Researcher: The target is a Rieske domain-containing protein from Actinomycetota, possibly just one domain of it: MIEVGSLDDFPPRTVTVVPAAGVEVGIVRWDGDDVYALRNVCPHALGPVCAGRLGPKIVAPRGDPMGLDVDESCPVIACAWHGWEFDVRTGQAVWPDGRMRVKTYPARVVRGRVVVALDRTDVDPGPAVEP

The starting antibody Fv, numbered sequentially along each chain, is: VH: EVQLQESGPSLVKPSQTLSLTCSVTGDSISGNAWSWIRKFPGNKLEYMGYIFDPRYIFYHPSLKSRISITRDTSKNQYYLQLNSVTTEDTATYYCARGNLDYWGQGTSVTVSS VL: DIVLTQSPATLSVTPGDSVSLSCRASQSVEFDLHWYQQKSHESPRLLIKYADSLESGIPSRFSGSGSGTDFTLSINSVETEDFGMYFCQQDDDLPITFGGGTKLEIK

Predicted starting complex, target first:
Amino acid sequence: MIEVGSLDDFPPRTVTVVPAAGVEVGIVRWDGDDVYALRNVCPHALGPVCAGRLGPKIVAPRGDPMGLDVDESCPVIACAWHGWEFDVRTGQAVWPDGRMRVKTYPARVVRGRVVVALDRTDVDPGPAVEP
Amino acid sequence: EVQLQESGPSLVKPSQTLSLTCSVTGDSISGNAWSWIRKFPGNKLEYMGYIFDPRYIFYHPSLKSRISITRDTSKNQYYLQLNSVTTEDTATYYCARGNLDYWGQGTSVTVSS
Amino acid sequence: DIVLTQSPATLSVTPGDSVSLSCRASQSVEFDLHWYQQKSHESPRLLIKYADSLESGIPSRFSGSGSGTDFTLSINSVETEDFGMYFCQQDDDLPITFGGGTKLEIK
């Protein structure tokens, strides 16, 4: 587990790039203590995915493809270069569909500090454990 | 169709700098990463690094002290420099688009006195 | 670095045989495992991305399977143009790494 800063260093509804363990990591703060961590590399073209646009997932109402709604529970980052969109919580592509994935890391808030686990595992991502 | 072509010397002396050029046609090098890979005798492939733009570069940790990858968007080219070569740097060098879907044909480089 | 171990190192077959090539990762790469073919005097060609997604223009006799640490490339009814080297590659973590290769050769 690596501490990357105070929660106050990460404005709500933003992604902040920090260096950690030899790579760039994007810290997404959504609402309150909801934090997520992404490797700053888009899997499509290897560009800086965290330079992209963060927002809630755009959904279409059933039966109205011209309508727009949002899922405020699903933060999405859109790569600025080719418009690929990724679910920040899982890293999975939400548009276009497929197995393309941004690498994610467990992240959590501990006593007002943001901590990130940068080691690889074959278990599902979960809350960061306190070191 | 995206095409990549390596060019540079086929023979380099030990302690010198290996310099290679990748010329890209059919795509702009802006907006994508561009990689260098080498294949040693014995068919071992090593990923050397990529450049997306001058601020976003990755180098393999074992090469970090002596590798430089740069680009020139006006020429649609990107470059490899590998300093202080030894005979262990003898390999076929490939340029490739960042997700490794398009490769150049490769250029054989021998490091020898 | 994630180590990818391919087996067997060499596979000698007669055209028409069906074969399986193994790639094992030193830690989970989830589905971020890709397969390449390299014939003599050619550059590598992408066959399969994300473990099981066949690249456009690749014959359907090629297929991939697996996730996590264990992956398989299968070739149904090997054809004479299939002989050459096969490499797996992961990009789940940096640096990107390749397996040591399997040579598919005529018996």

Modeller: All the structures and binding outcomes here are computed predictions, not measurements.

Researcher: The first candidate is L:D91→S, in CDR-L3, where the aspartate only grazes the target's R39. Is it predicted to bind worse?

Modeller: Yes, far worse, and no reliable binding pose emerges. So faint a contact doesn't explain so large a loss.

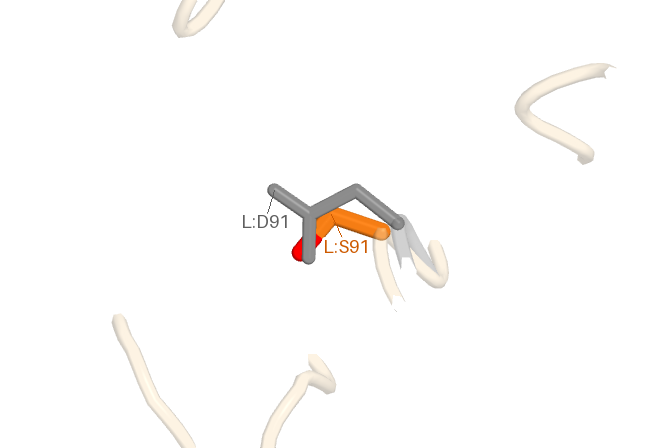
L:D91→S laid onto the earlier pose, with the old side chain gray, the new one orange, and no target residue (blue in other close-ups) near enough to draw. Throughout, dashed lines are the polar contacts of just the one model drawn; the discussion ignores those that don't recur across predictions.

Researcher: Take H:G31→M + H:N32→H + L:P95→L. The glycine brushes target A45, W81 and H82, the asparagine rests against A45, and the proline makes no lasting contact. Is this candidate predicted to bind more strongly?

Modeller: No, it appears to bind much more weakly. Without a dependable pose, I can't assign the loss to any one replacement.

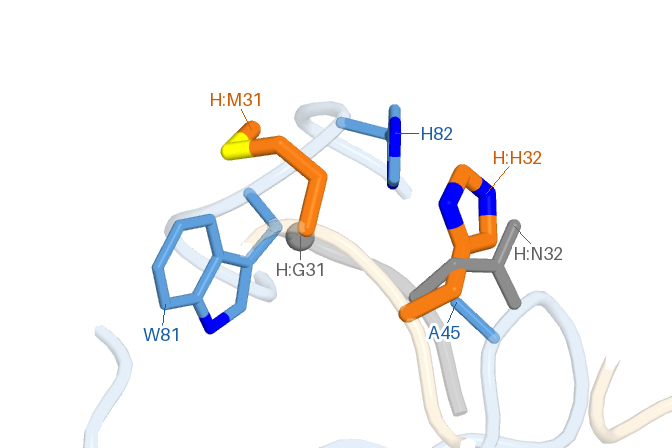
H:G31→M + H:N32→H beside target A45, W81 and H82.

Researcher: H:Y50 leans on target L46, H:Y56 on P48, and H:N99 hydrogen-bonds to the backbone of H44. Would H:Y50→F + H:Y56→M + H:N99→I be a step backward?

Modeller: Yes, predicted binding worsens. Phenylalanine keeps target L46 and methionine meets V41, G47 and P48, but isoleucine only skims P43 through L46. The pose shifts, parting H:N32 from target A45 and L:Y50 from R99. Those losses and the missing hydrogen bond may outweigh the new packing.

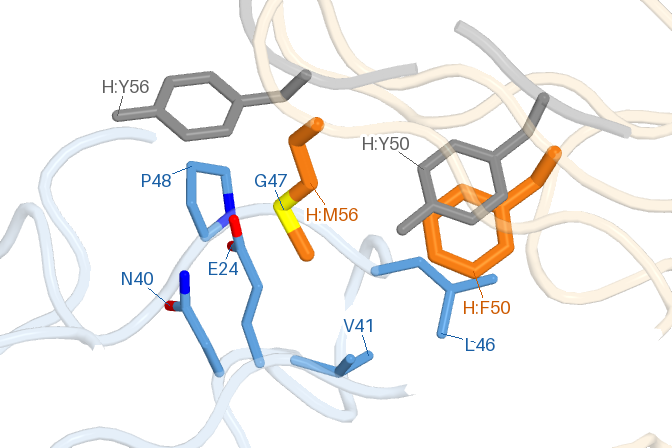
H:Y56→M + H:Y50→F near target V41, L46, G47 and P48.

Researcher: H:F52 sits against target L46, G47, P48 and W81. Is modelled binding better after H:F52→Q, or not?

Modeller: Not. It's far worse, with no convincing pose. This largely nonpolar patch probably needs the broad aromatic face in CDR-H2, which a flexible, polar glutamine cannot supply.

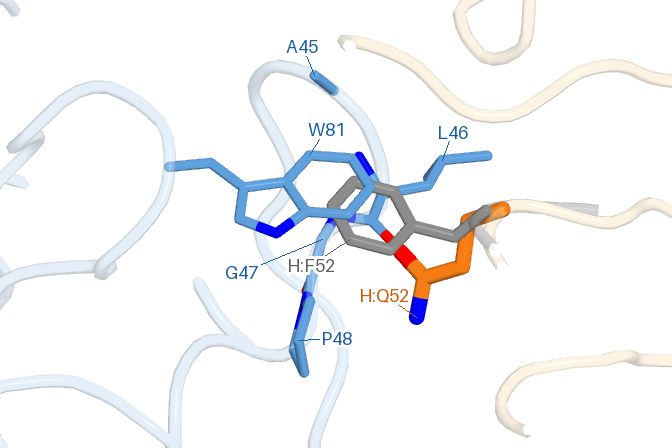
H:F52→Q among target L46, G47, P48 and W81.

Researcher: H:Y50→M + H:Y56→L + L:D93→Q replaces the tyrosines on target L46 and P48 and an aspartate salt-bridged to R39. Is it expected to enhance or reduce affinity?

Modeller: It's expected to reduce it sharply, and the binder can't be placed with confidence. Losing two rings and a charge pair could account for that, though their shares are unknown.

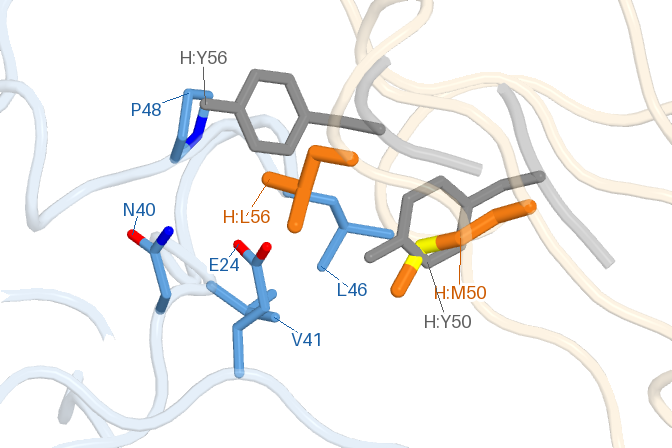
H:Y56→L + H:Y50→M near target V41, L46 and P48.

Researcher: The running best is still the starting design. Does H:G31→M alone, at the glycine brushing target A45, W81 and H82, bring stronger binding?

Modeller: No, computed binding roughly matches it, so the replacement isn't kept. Methionine settles against target W81 and the pose moves, apparently for no net benefit.

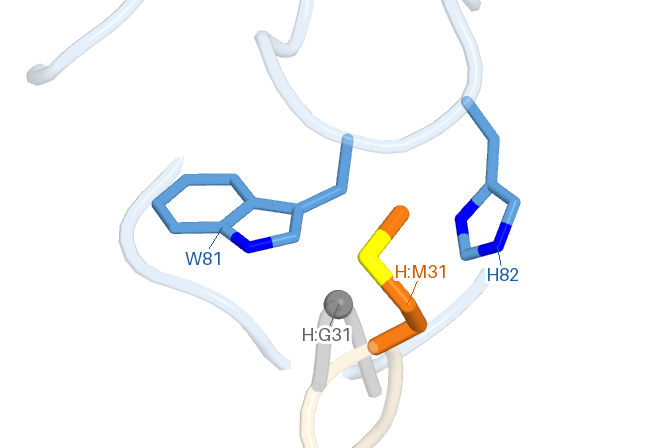
H:G31→M beside target W81 and H82.

Researcher: Consider L:S28→Q + L:D52→W + L:D92→L. The serine has no stable contact. L:D52 forms a salt bridge with target R99, while L:D92 bridges to R101 and K103 and has a backbone hydrogen bond to R39. Is this candidate going to bind worse?

Modeller: Yes, much worse by prediction, with no trustworthy pose. The likely cause is putting hydrophobic side chains where two acids face a positively charged surface, though no replacement is isolated.

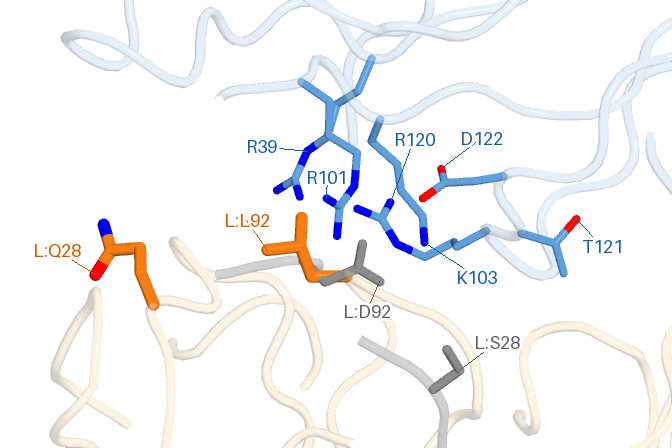
L:D92→L + L:S28→Q with target R39, R101 and K103.

Researcher: H:G31→M + H:N32→H + H:A33→G lies within CDR-H1. The glycine lightly touches target A45, W81 and H82, and the asparagine contacts A45. The alanine touches L46 and shares a backbone-to-backbone hydrogen bond with A45. Is stronger binding predicted?

Modeller: Yes, it appears stronger, and this becomes the running best. H:M31 lies on target W81, H:H32 reaches H82 as well as A45, and H:G33 gives up L46 but keeps the hydrogen bond. Methionine alone changes little, and it fares badly with histidine when L:P95→L accompanies them. Glycine may therefore give the loop room to seat both larger residues, but that is an inference.

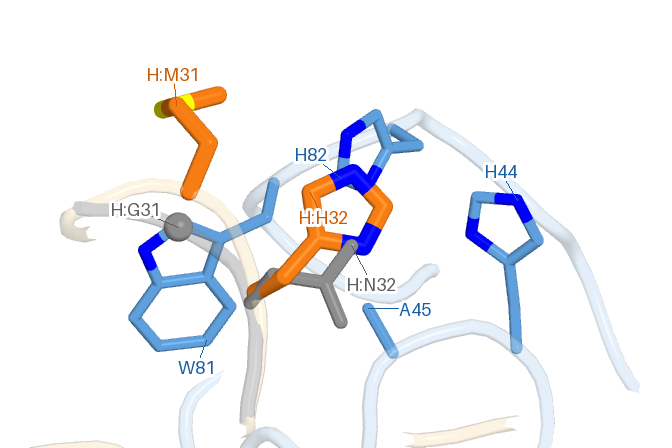
H:G31→M + H:N32→H with target H44, A45, W81 and H82.

Researcher: From there, would H:G33→L + H:Y56→F + L:D32→T be a step backward? The glycine bonds to target A45, the tyrosine covers P48, and the aspartate pairs with R101.

Modeller: Yes, predicted binding worsens greatly, leaving no credible pose. Leucine might crowd the close backbone approach to target A45, and threonine cannot keep the salt bridge. Either could contribute.

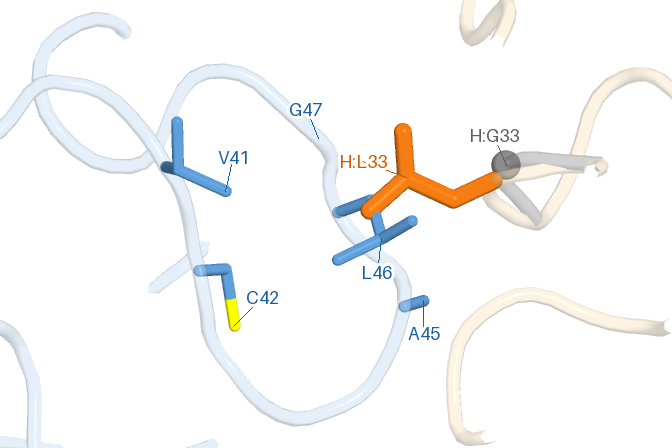
H:G33→L laid onto the earlier pose, near target C42, A45 and L46.

Researcher: H:S30 just reaches target W81. Is computed binding better after H:S30→T, or not?

Modeller: Not better, essentially unchanged, so serine stays. Threonine touches target W81 just as lightly, suggesting that its extra methyl finds little to do.

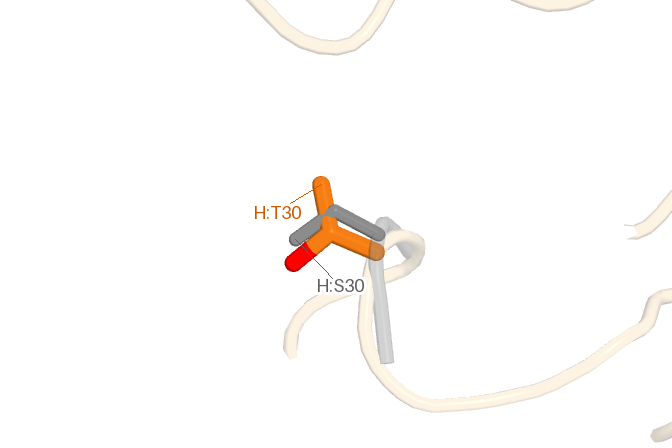
H:S30→T, with no target residue close enough to draw.

Researcher: In the running best, L:D52 pairs with target R99, L:D93 only grazes R39, and L:L94 lies against R39. Is L:D52→F + L:D93→N + L:L94→I expected to enhance or reduce affinity?

Modeller: It's expected to reduce it heavily, and no reliable pose remains. This is another poor candidate that trades L:D52 for an aromatic residue. That points to the salt bridge, although other replacements come along both times.

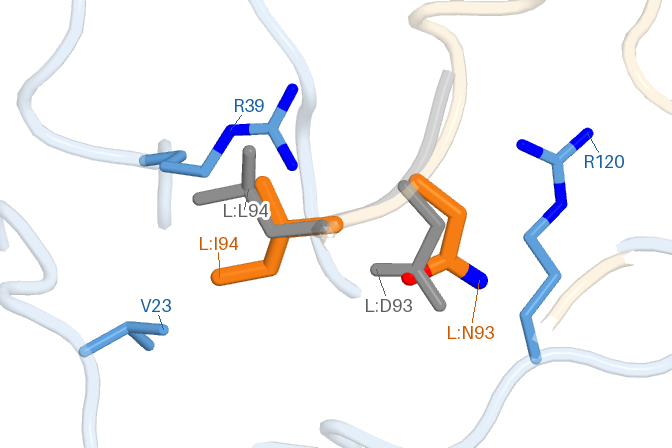
L:L94→I + L:D93→N laid onto the earlier pose, near target V23, R39 and R120.

Researcher: H:N99 hydrogen-bonds to the target's H44 backbone, L:D91 now has a backbone hydrogen bond to R39, and L:I96 has no steady partner. Does H:N99→P + L:D91→S + L:I96→F bring stronger binding than the running best?

Modeller: Yes, stronger binding is predicted, and all three carry forward. Proline merely skims target P43 and H44, serine keeps the bond to R39, and phenylalanine reaches L46. L:E30 also gains packing against target R101. The added packing may outweigh the lost hydrogen bond, but no single replacement earns the credit. Since L:D91→S alone does badly in the starting design, its effect seems to depend on its surroundings.

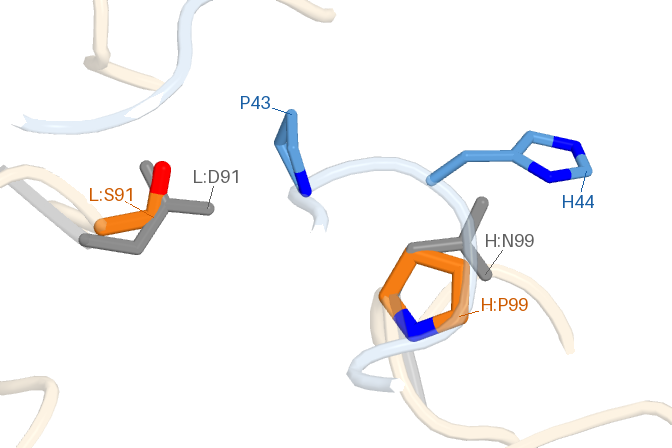
H:N99→P + L:D91→S with target P43 and H44.

Researcher: L:V29, in CDR-L1, has a glancing contact with target R101. Is L:V29→I going to bind worse?

Modeller: No, about equally in the prediction, and valine stays. Isoleucine makes the same marginal contact, so the extra bulk probably adds nothing useful.

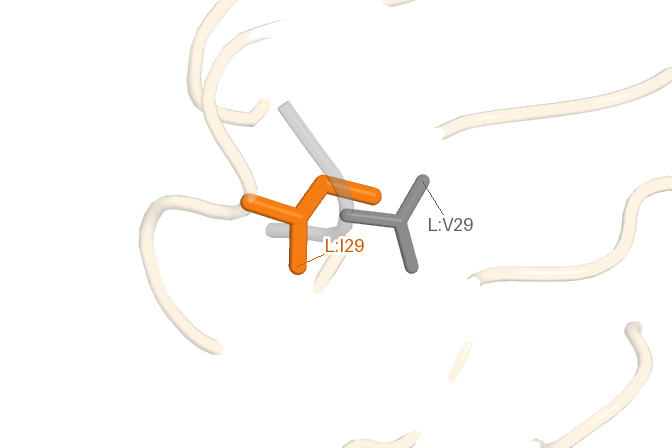
L:V29→I, with no target residue within drawing range.

Researcher: L:P95, in CDR-L3, makes no persistent target contact. Is L:P95→L predicted to bind more strongly?

Modeller: Yes, it appears to, and it is kept. Leucine has no steady contact either, but neighbouring L:L94 gains target V41, while L:D93 loses a salt bridge to R39 and L:F96 leaves L46. Removing proline's constraint may let the loop resettle, though the contacts don't clearly explain the gain. The same replacement belongs to an earlier, much poorer candidate, so the benefit may depend on context.

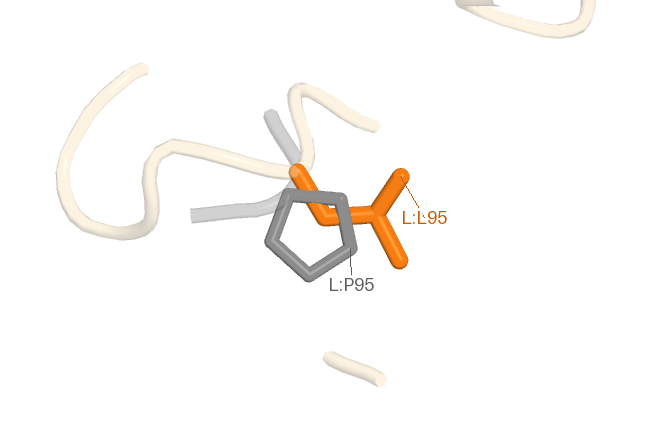
L:P95→L, with no target residue near enough to show.

Researcher: Which design is best overall?

Modeller: That one, carrying H:G31→M + H:N32→H + H:A33→G + H:N99→P + L:D91→S + L:P95→L + L:I96→F. It is predicted to bind far better than the start, with moderate confidence in its interface: VH: EVQLQESGPSLVKPSQTLSLTCSVTGDSISMHGWSWIRKFPGNKLEYMGYIFDPRYIFYHPSLKSRISITRDTSKNQYYLQLNSVTTEDTATYYCARGPLDYWGQGTSVTVSS VL: DIVLTQSPATLSVTPGDSVSLSCRASQSVEFDLHWYQQKSHESPRLLIKYADSLESGIPSRFSGSGSGTDFTLSINSVETEDFGMYFCQQSDDLLFTFGGGTKLEIK

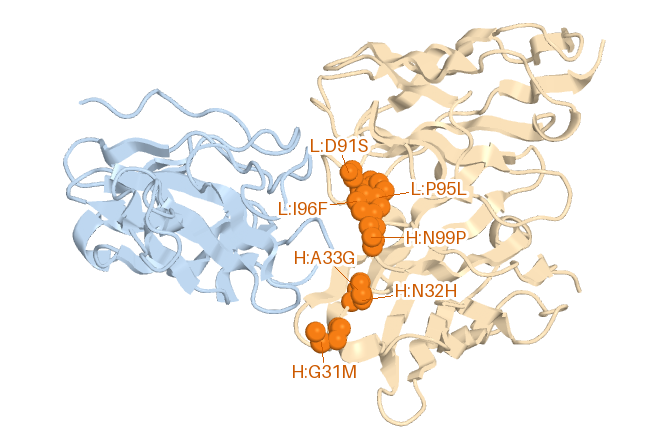
The whole final complex, with the target pale blue, the binder pale orange, and side chains that differ from the start as orange spheres.

Researcher: What does this target want from a binder?

Modeller: The predictions favor a heavy chain that covers target A45 through P48, plus W81 and H82. That means an aromatic H:F52, probably flanked by H:Y50 and H:Y56. It also means H:M31 and H:H32 together with a small H:G33, whose backbone bonds to target A45.

On the light chain, they favor acids facing the target's basic residues: L:E30 and L:D32 for R101, L:D52 for R99, and L:D92 for R101 and K103. The rings of L:F31 and L:Y50 lie along target R99, and nonpolar L:L94 meets R39 and V41, with leucine preferred next door at L:95 in this setting.

They argue against a polar residue like glutamine at H:52. Less directly, since the replacements come in groups, they disfavor bulk at H:33, losing both CDR-H2 tyrosines, and removing those salt-bridging acids.